# Designing a minibinder for a TonB family domain

One arginine stands out on this target, a TonB family C-terminal domain-containing protein from Neolewinella. In the starting design, an 88-residue minibinder, the first helix surrounds it with salt bridges, hydrogen bonds and packing contacts. Nothing here is measured in a lab: both the structures and the effects of substitutions are computed.

Target sequence: MALCDYLKNPSERKECMTEHIIKIIYGNLKWPPLARESCVEGMAVISFAVTETGVLEDFKIVRDPGAGTGEEALRVVKLLAEETGPWHPGTAGPDRKPVRVQYNMPVKFKLR

Starting binder sequence: SEEELNEIYDMLEEILEELEYEEGAEEGANPDDFDPEDWEPIERKNLTFYKGRSTSNSYIIIVVDKDGNIVEQMTLLFSKSYGDWFAI

This is the structural model for those sequences.
Amino acid sequence: MALCDYLKNPSERKECMTEHIIKIIYGNLKWPPLARESCVEGMAVISFAVTETGVLEDFKIVRDPGAGTGEEALRVVKLLAEETGPWHPGTAGPDRKPVRVQYNMPVKFKLR
Amino acid sequence: SEEELNEIYDMLEEILEELEYEEGAEEGANPDDFDPEDWEPIERKNLTFYKGRSTSNSYIIIVVDKDGNIVEQMTLLFSKSYGDWFAI
Repeated sequence: MALCDYLKNPSERKECMTEHIIKIIYGNLKWPPLARESCVEGMAVISFAVTETGVLEDFKIVRDPGAGTGEEALRVVKLLAEETGPWHPGTAGPDRKPVRVQYNMPVKFKLR
Repeated sequence: SEEELNEIYDMLEEILEELEYEEGAEEGANPDDFDPEDWEPIERKNLTFYKGRSTSNSYIIIVVDKDGNIVEQMTLLFSKSYGDWFAI
């Protein structure tokens, strides 16, 4: 994601990217009516892979608080992929070749 | 590892609930320079969560299992827009 590449400090770059991700996820997150009515809280977790070319794929719900929250988390993580792609792929080995990397993305559902 | 995943994120929820903004705390924690002696350990069952302050608004969490393997790494960020801590 090139939005933050102008920042020299790696920690500042990571913070910038993290805040952008938070804004996309939580700006688009819609509480399922059942979850709101049942006071379901928790952290949904969406697993996906970042390919050697930075494409996000293989999205799965790996932790689901219930009442539709897992499915809503899946929707917004897929939206994140569409809005921020492509991501910087992981690298490995002395040649620093791109590799496929598995990520877990938590999505928090908290009342208040 | 499904049980391990749930343990990780159960504890992460607790960490986020208890986080407070700490003025004057040291910053600059970097996962590339991870040293368990320098990071705050939080033990839960078979996992140890190492918390290091990265910037004024962020922490890095490194999760280590009983065998010393790093099984997760995440960034906790305080979002001024939402007035709360989030994990990525």

That arginine is the target's Arg63, and the same binder helix covers the target's Met43, Val45 and Val62. The binder's strands and loops meet a helical surface that includes the target's Glu15, Thr18, Ile22 and Tyr26. Every substitution below is made in the binder, on the best design so far, and is kept only if the mutant ranks better.

1. Which is predicted to bind more strongly, the starting design or a mutant with Asn6 to Gln and Glu72 to Lys? Neither; they look equivalent. Gln6 keeps the hydrogen bonds to the target's Arg63 and also reaches the backbone of its Val62, while Lys72 gives up a hydrogen bond to its Asn104. The gain and loss may cancel, or both may matter little.

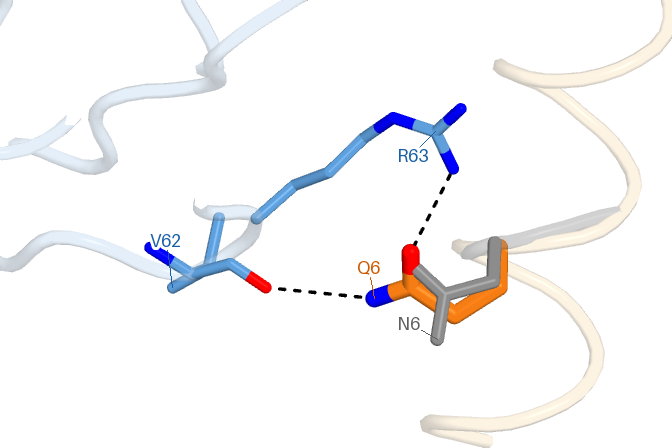
Asn6 to Gln beside the target's Val62 and Arg63, with the old side chain gray, the new one orange and target residues blue. Only one of the repeated predictions is pictured each time, with dashes for its possible hydrogen bonds; some don't hold up in repeat predictions, and the text doesn't count them.

2. Is Ile61 to Leu an improvement over the starting design? No, its predicted binding is on par. Neither side chain makes lasting contact with the target from this spot in the third strand, and swapping such similar hydrophobic residues brings only small packing changes elsewhere.

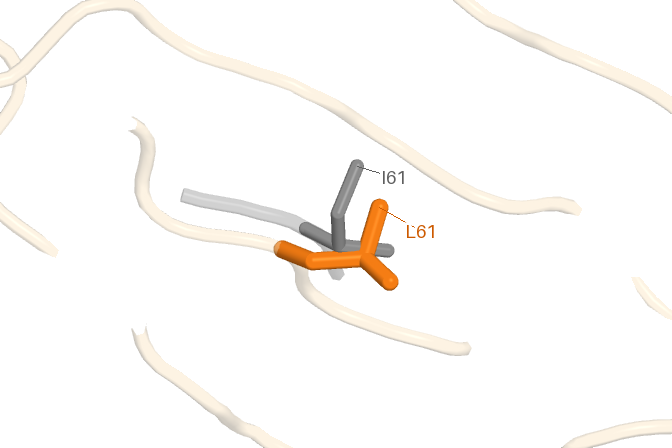
Ile61 to Leu, with no target residue near enough to draw.

3. If we introduce Leu5 to Trp, Tyr9 to Met and Ala87 to Ile, should we expect the binder to improve? No, expect a decline. Trp5 leaves the target's Val62 and Arg63 for its Val45 and Asn104, and the binder's Asn6 loses its backbone hydrogen bond to that arginine. Met9 and Ile87 both gain contact with the target's Met43, but the binder's Leu12 loses it. A disturbed first helix may outweigh the new packing, though no single substitution can be blamed.

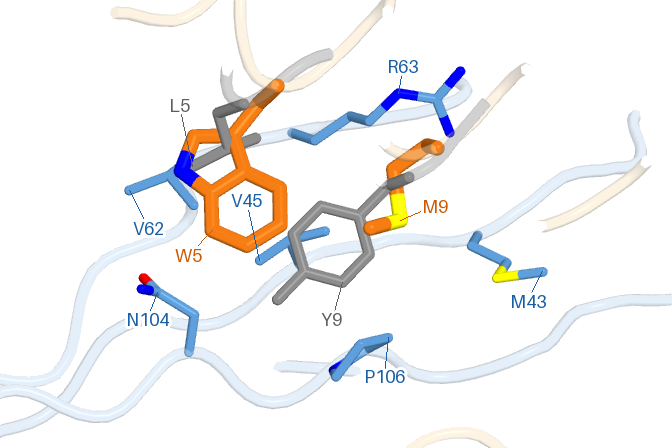
Tyr9 to Met and Leu5 to Trp among the target's Met43, Val45, Val62, Arg63, Asn104 and Pro106.

4. True or false: Asn6 to Gln with Asp38 to Asn makes a weaker binder? False; predicted binding barely shifts. The longer glutamine again reaches the backbone of the target's Val62, while the binder's Leu5 slips off the target's Arg63. Binder position 38 lies in a loop with no stable target contact before or after.

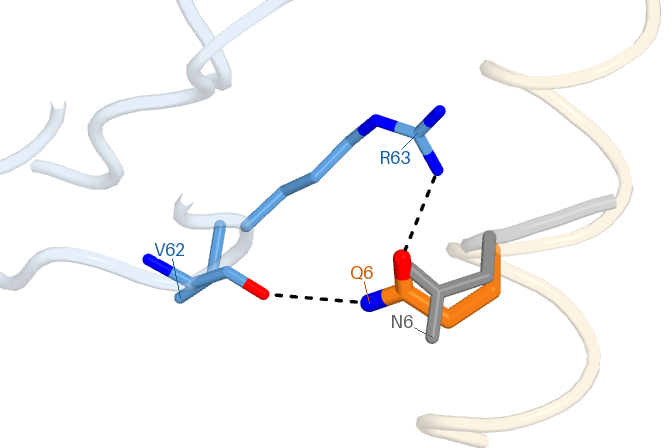
Asn6 to Gln next to the target's Val62 and Arg63.

5. Does Glu17 to Pro with Phe86 to Tyr improve, impair or maintain binding? The prediction is that it maintains it. Tyr86, in the fifth strand, keeps an aromatic ring against the target's Ile22, Tyr26 and Lys108. Pro17 removes the first helix's salt bridge to the target's Lys110, and the binder's Leu16 settles onto the target's Met43. That bridge seems dispensable here.

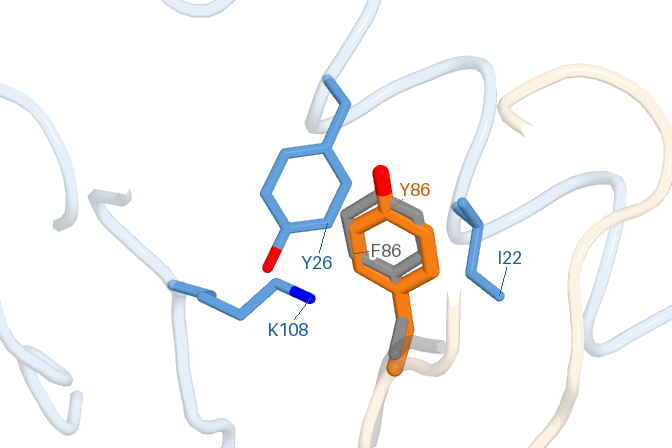
Phe86 to Tyr with the target's Ile22, Tyr26 and Lys108.

6. Rank Asn6 to Tyr against the starting design: which binds more strongly? Neither, according to the prediction. The ring lies against the target's Arg63 in place of asparagine's hydrogen bonds. Aromatic rings often pair well with arginine, so packing may make up for the lost polar contacts.

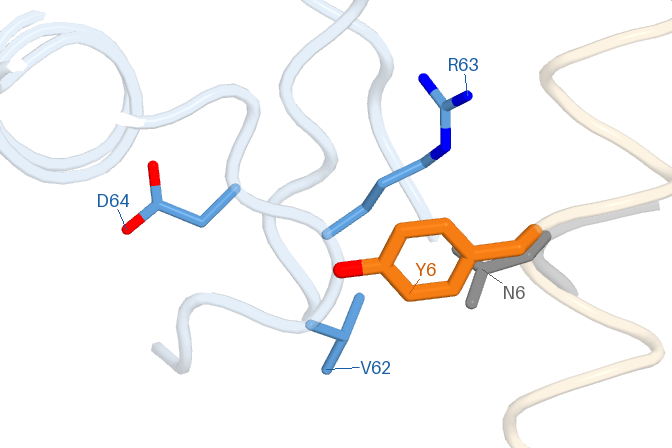
Asn6 to Tyr near the target's Val62, Arg63 and Asp64.

7. Is a mutant with Glu2 to Leu, Glu4 to Leu and Glu72 to Lys an improvement? Yes, a predicted improvement, and it becomes the best design so far. The contacts don't explain why. At the start of the first helix, Leu2 only grazes the target's Val62 and Leu4 has no regular partner, while Lys72 again forfeits the hydrogen bond to the target's Asn104. All three substitutions remove negative charge, which might matter, but their effects can't be separated.

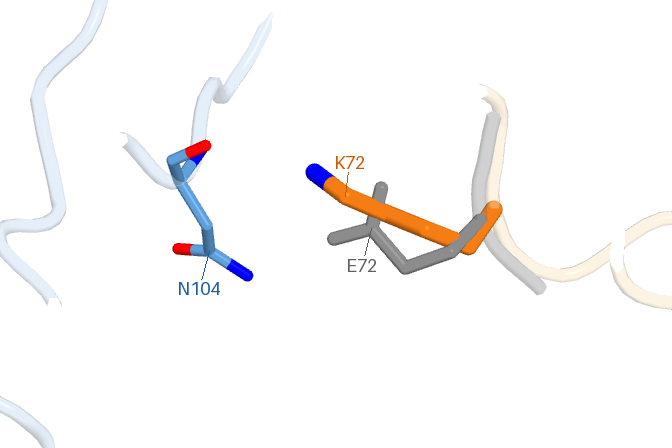
Glu72 to Lys beside the target's Asn104.

8. If we add Asn57 to Lys, Leu77 to Ser and Trp85 to Asp, should we expect tighter binding? No, expect a steep decline, with no reliable placement of the binder on the target. Beforehand, Asn57 hydrogen-bonds to the target's Glu15, Leu77 covers its Glu15, Thr18, Glu19 and Ile22, and Trp85 makes a backbone hydrogen bond to its Lys108. Replacing large hydrophobic side chains with small polar ones could undermine either the interface or the binder's own fold.

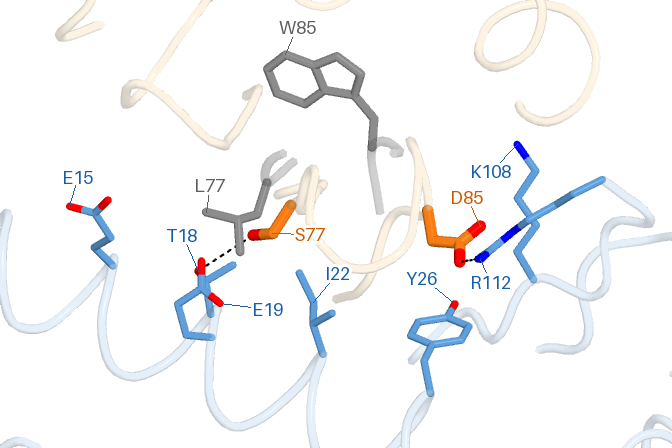
Leu77 to Ser and Trp85 to Asp with the target's Glu15, Thr18, Glu19, Ile22, Tyr26 and Lys108.

9. True or false: Lys80 to Asn weakens binding? False; modelled binding hardly moves. This loop lysine only brushes the target's Glu19, so there is probably little to lose when asparagine drops the contact. The hydrogen bond from the binder's Asn57 to the target's Glu15 also disappears, at no evident cost.

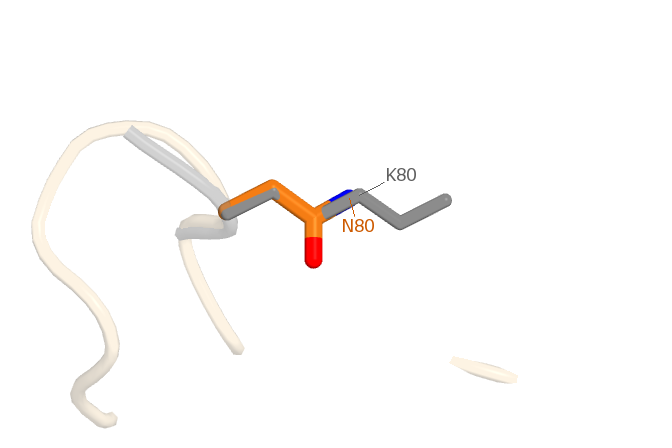
Lys80 to Asn, with no target residue close enough to show.

10. Is Glu17 to Asp with Phe78 to His expected to improve, impair or maintain binding? It likely maintains it. In the best design so far, Glu17 forms salt bridges with the target's Lys110 and Arg112, and the shorter aspartate keeps only the lysine. His78, like the phenylalanine it replaces, merely skims the target's Glu19. Both positions look peripheral.

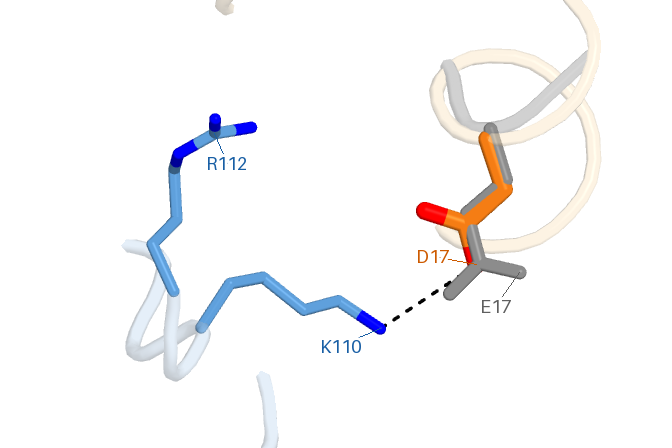
Glu17 to Asp beside the target's Lys110 and Arg112.

11. Which is predicted to hold the target more tightly, the best design so far or a mutant with Ala29 to Met and Ile88 to Tyr? The best design so far does. Ile88, the binder's last residue, nestles against the target's Thr18, Ile21 and Met105, and tyrosine loses the Ile21 contact, perhaps because its ring fits less well than a compact branched chain. Met29 also loses a faint loop contact with the target's Ser11, so the cause may be shared.

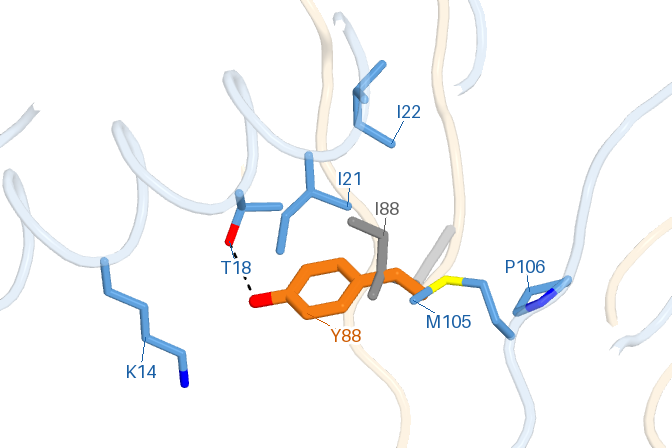
Ile88 to Tyr among the target's Lys14, Thr18, Ile21, Ile22, Met105 and Pro106.

12. Does Ser54 to Val with Trp85 to Gln improve on the best design so far? No, it is predicted to be a large step backward. Gln85 rests on the target's Tyr26, but the backbone hydrogen bond to its Lys108 is gone, and Val54 scarcely reaches its Lys14. The whole binder shifts, pulling its Leu5 and Asn6 off the target's Arg63. Glutamine has the same backbone atoms, so tryptophan's side chain may help position the strand, although Val54 could also contribute.

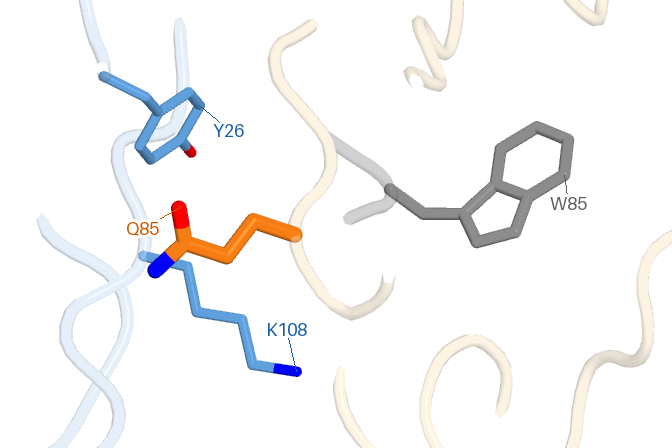
Trp85 to Gln near the target's Tyr26 and Lys108, with the old binder laid onto the new pose.

13. Should we expect an improvement from Ser54 to His with Thr75 to Leu? No, expect no meaningful change. His54 packs against and hydrogen-bonds to the target's Ser11, and Leu75 reaches the target's Lys14 as well as its Thr18. Other contacts rearrange: the binder's Ser58 replaces its Asn57 in bonding to the target's Glu15, and the binder's Thr55 leaves the target's Ser11. The added contacts bring no clear predicted benefit.

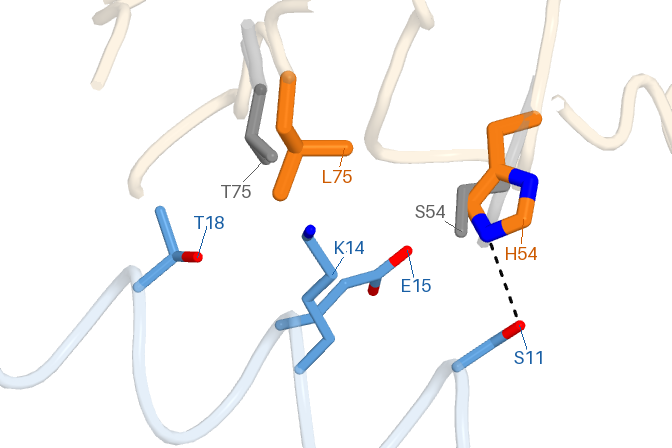
Thr75 to Leu and Ser54 to His with the target's Ser11, Lys14, Glu15 and Thr18.

14. True or false: Asn6 to Gln with Ser81 to Lys makes a weaker binder? False; it is predicted to be stronger, and becomes the best design so far. Gln6 adds a hydrogen bond to the backbone of the target's Val62 and restores the backbone bond to its Arg63, which Asn6 lacks in the preceding design. Lys81 makes no persistent contact, whereas serine lightly touches the target's Glu19 and Lys23. Gln6 is the tempting explanation, but mutants 1 and 4 carry it without a gain, so Lys81 or the changed background may matter.

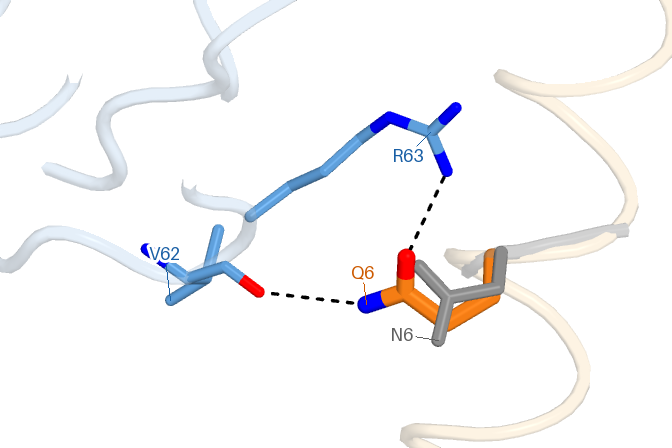
Asn6 to Gln alongside the target's Val62 and Arg63.

15. Do Leu12 to Lys, Glu17 to Gln and Phe86 to His together improve, impair or maintain binding? They are predicted to impair it severely, leaving no trustworthy model of the complex. Lys12 puts a charge where leucine meets the target's Met43, and His86 brings a smaller, more polar ring to its Ile22, Tyr26 and Lys108. These are likelier causes than Gln17, since earlier mutants tolerate proline and aspartate there, but neither is tested alone.

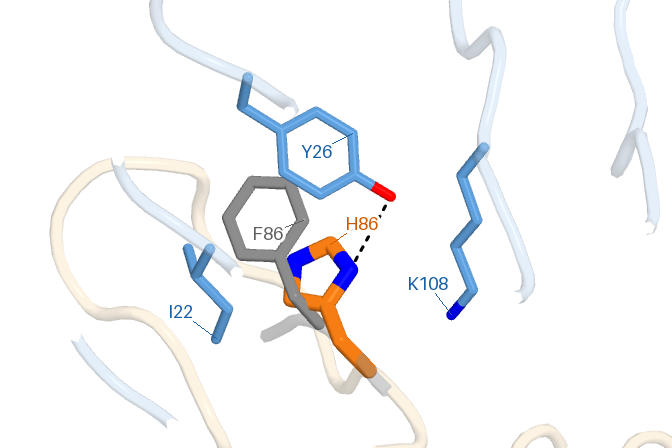
Phe86 to His with the target's Ile22, Tyr26 and Lys108.

16. Rank Met11 to Asp against the best design so far: which binds more strongly? The mutant is predicted to, and the substitution is kept. Neither side chain stays in contact with the target from this position in the first helix, but the binder's Gln6 now packs against the target's Arg63. Aspartate may subtly adjust the helix or suit the target's positive charge in this region, though direct contacts don't establish a reason.

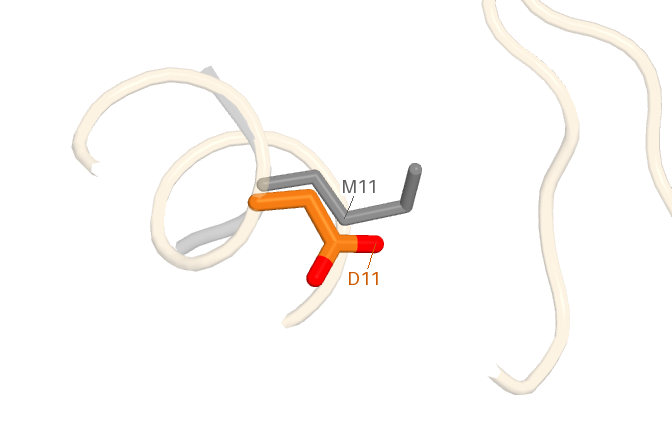
Met11 to Asp, with no target residue within drawing range.

The best design overall is mutant 16, which carries Glu2 to Leu, Glu4 to Leu, Asn6 to Gln, Met11 to Asp, Glu72 to Lys and Ser81 to Lys. Its predicted binding is far better than the starting design's, and its interface is modelled with confidence.

Final binder sequence: SLELLQEIYDDLEEILEELEYEEGAEEGANPDDFDPEDWEPIERKNLTFYKGRSTSNSYIIIVVDKDGNIVKQMTLLFSKKYGDWFAI

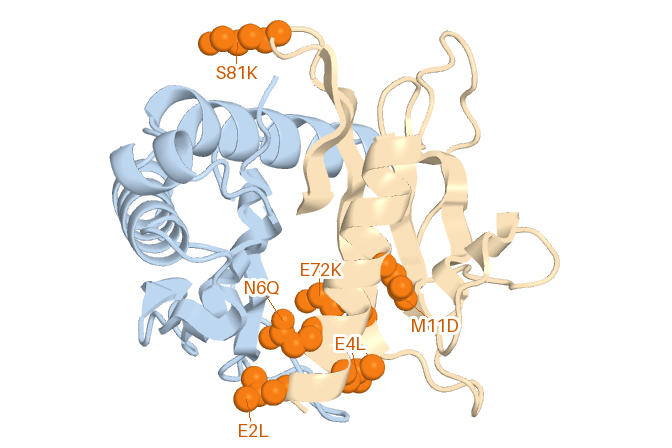
The whole final complex, with the target pale blue, the binder pale orange and side chains that differ from the start as orange spheres.

So what does this target want? Around its Arg63, the predictions favor a helix offering acids and hydrogen bonds: the binder's Asp10 and Glu13 form salt bridges, and its Gln6 bonds to both the arginine and the neighboring backbone. Alongside them, the binder's Leu5, Tyr9 and Leu12 supply hydrophobic cover for the target's Met43, Val45, Val62 and Pro106.

Along the target's helical surface, from Thr18 to Tyr26, the predictions favor keeping aliphatic side chains at binder positions 77 and 88, tyrosine at 82, and phenylalanine or tyrosine at 86. The binder's Asp84 and the backbone of its Trp85 hold the target's Lys108.

The changes to avoid, all seen only in combination, are polar or charged replacements at binder positions 12, 77, 85 and 86, tyrosine at 88, and the joint reshaping of 5, 9 and 87. Binder positions 17, 78 and 80 look more forgiving. Every predicted gain leaves the hydrophobic contact residues in place and includes a change of charge at a position with little or no target contact, so those positions deserve attention too.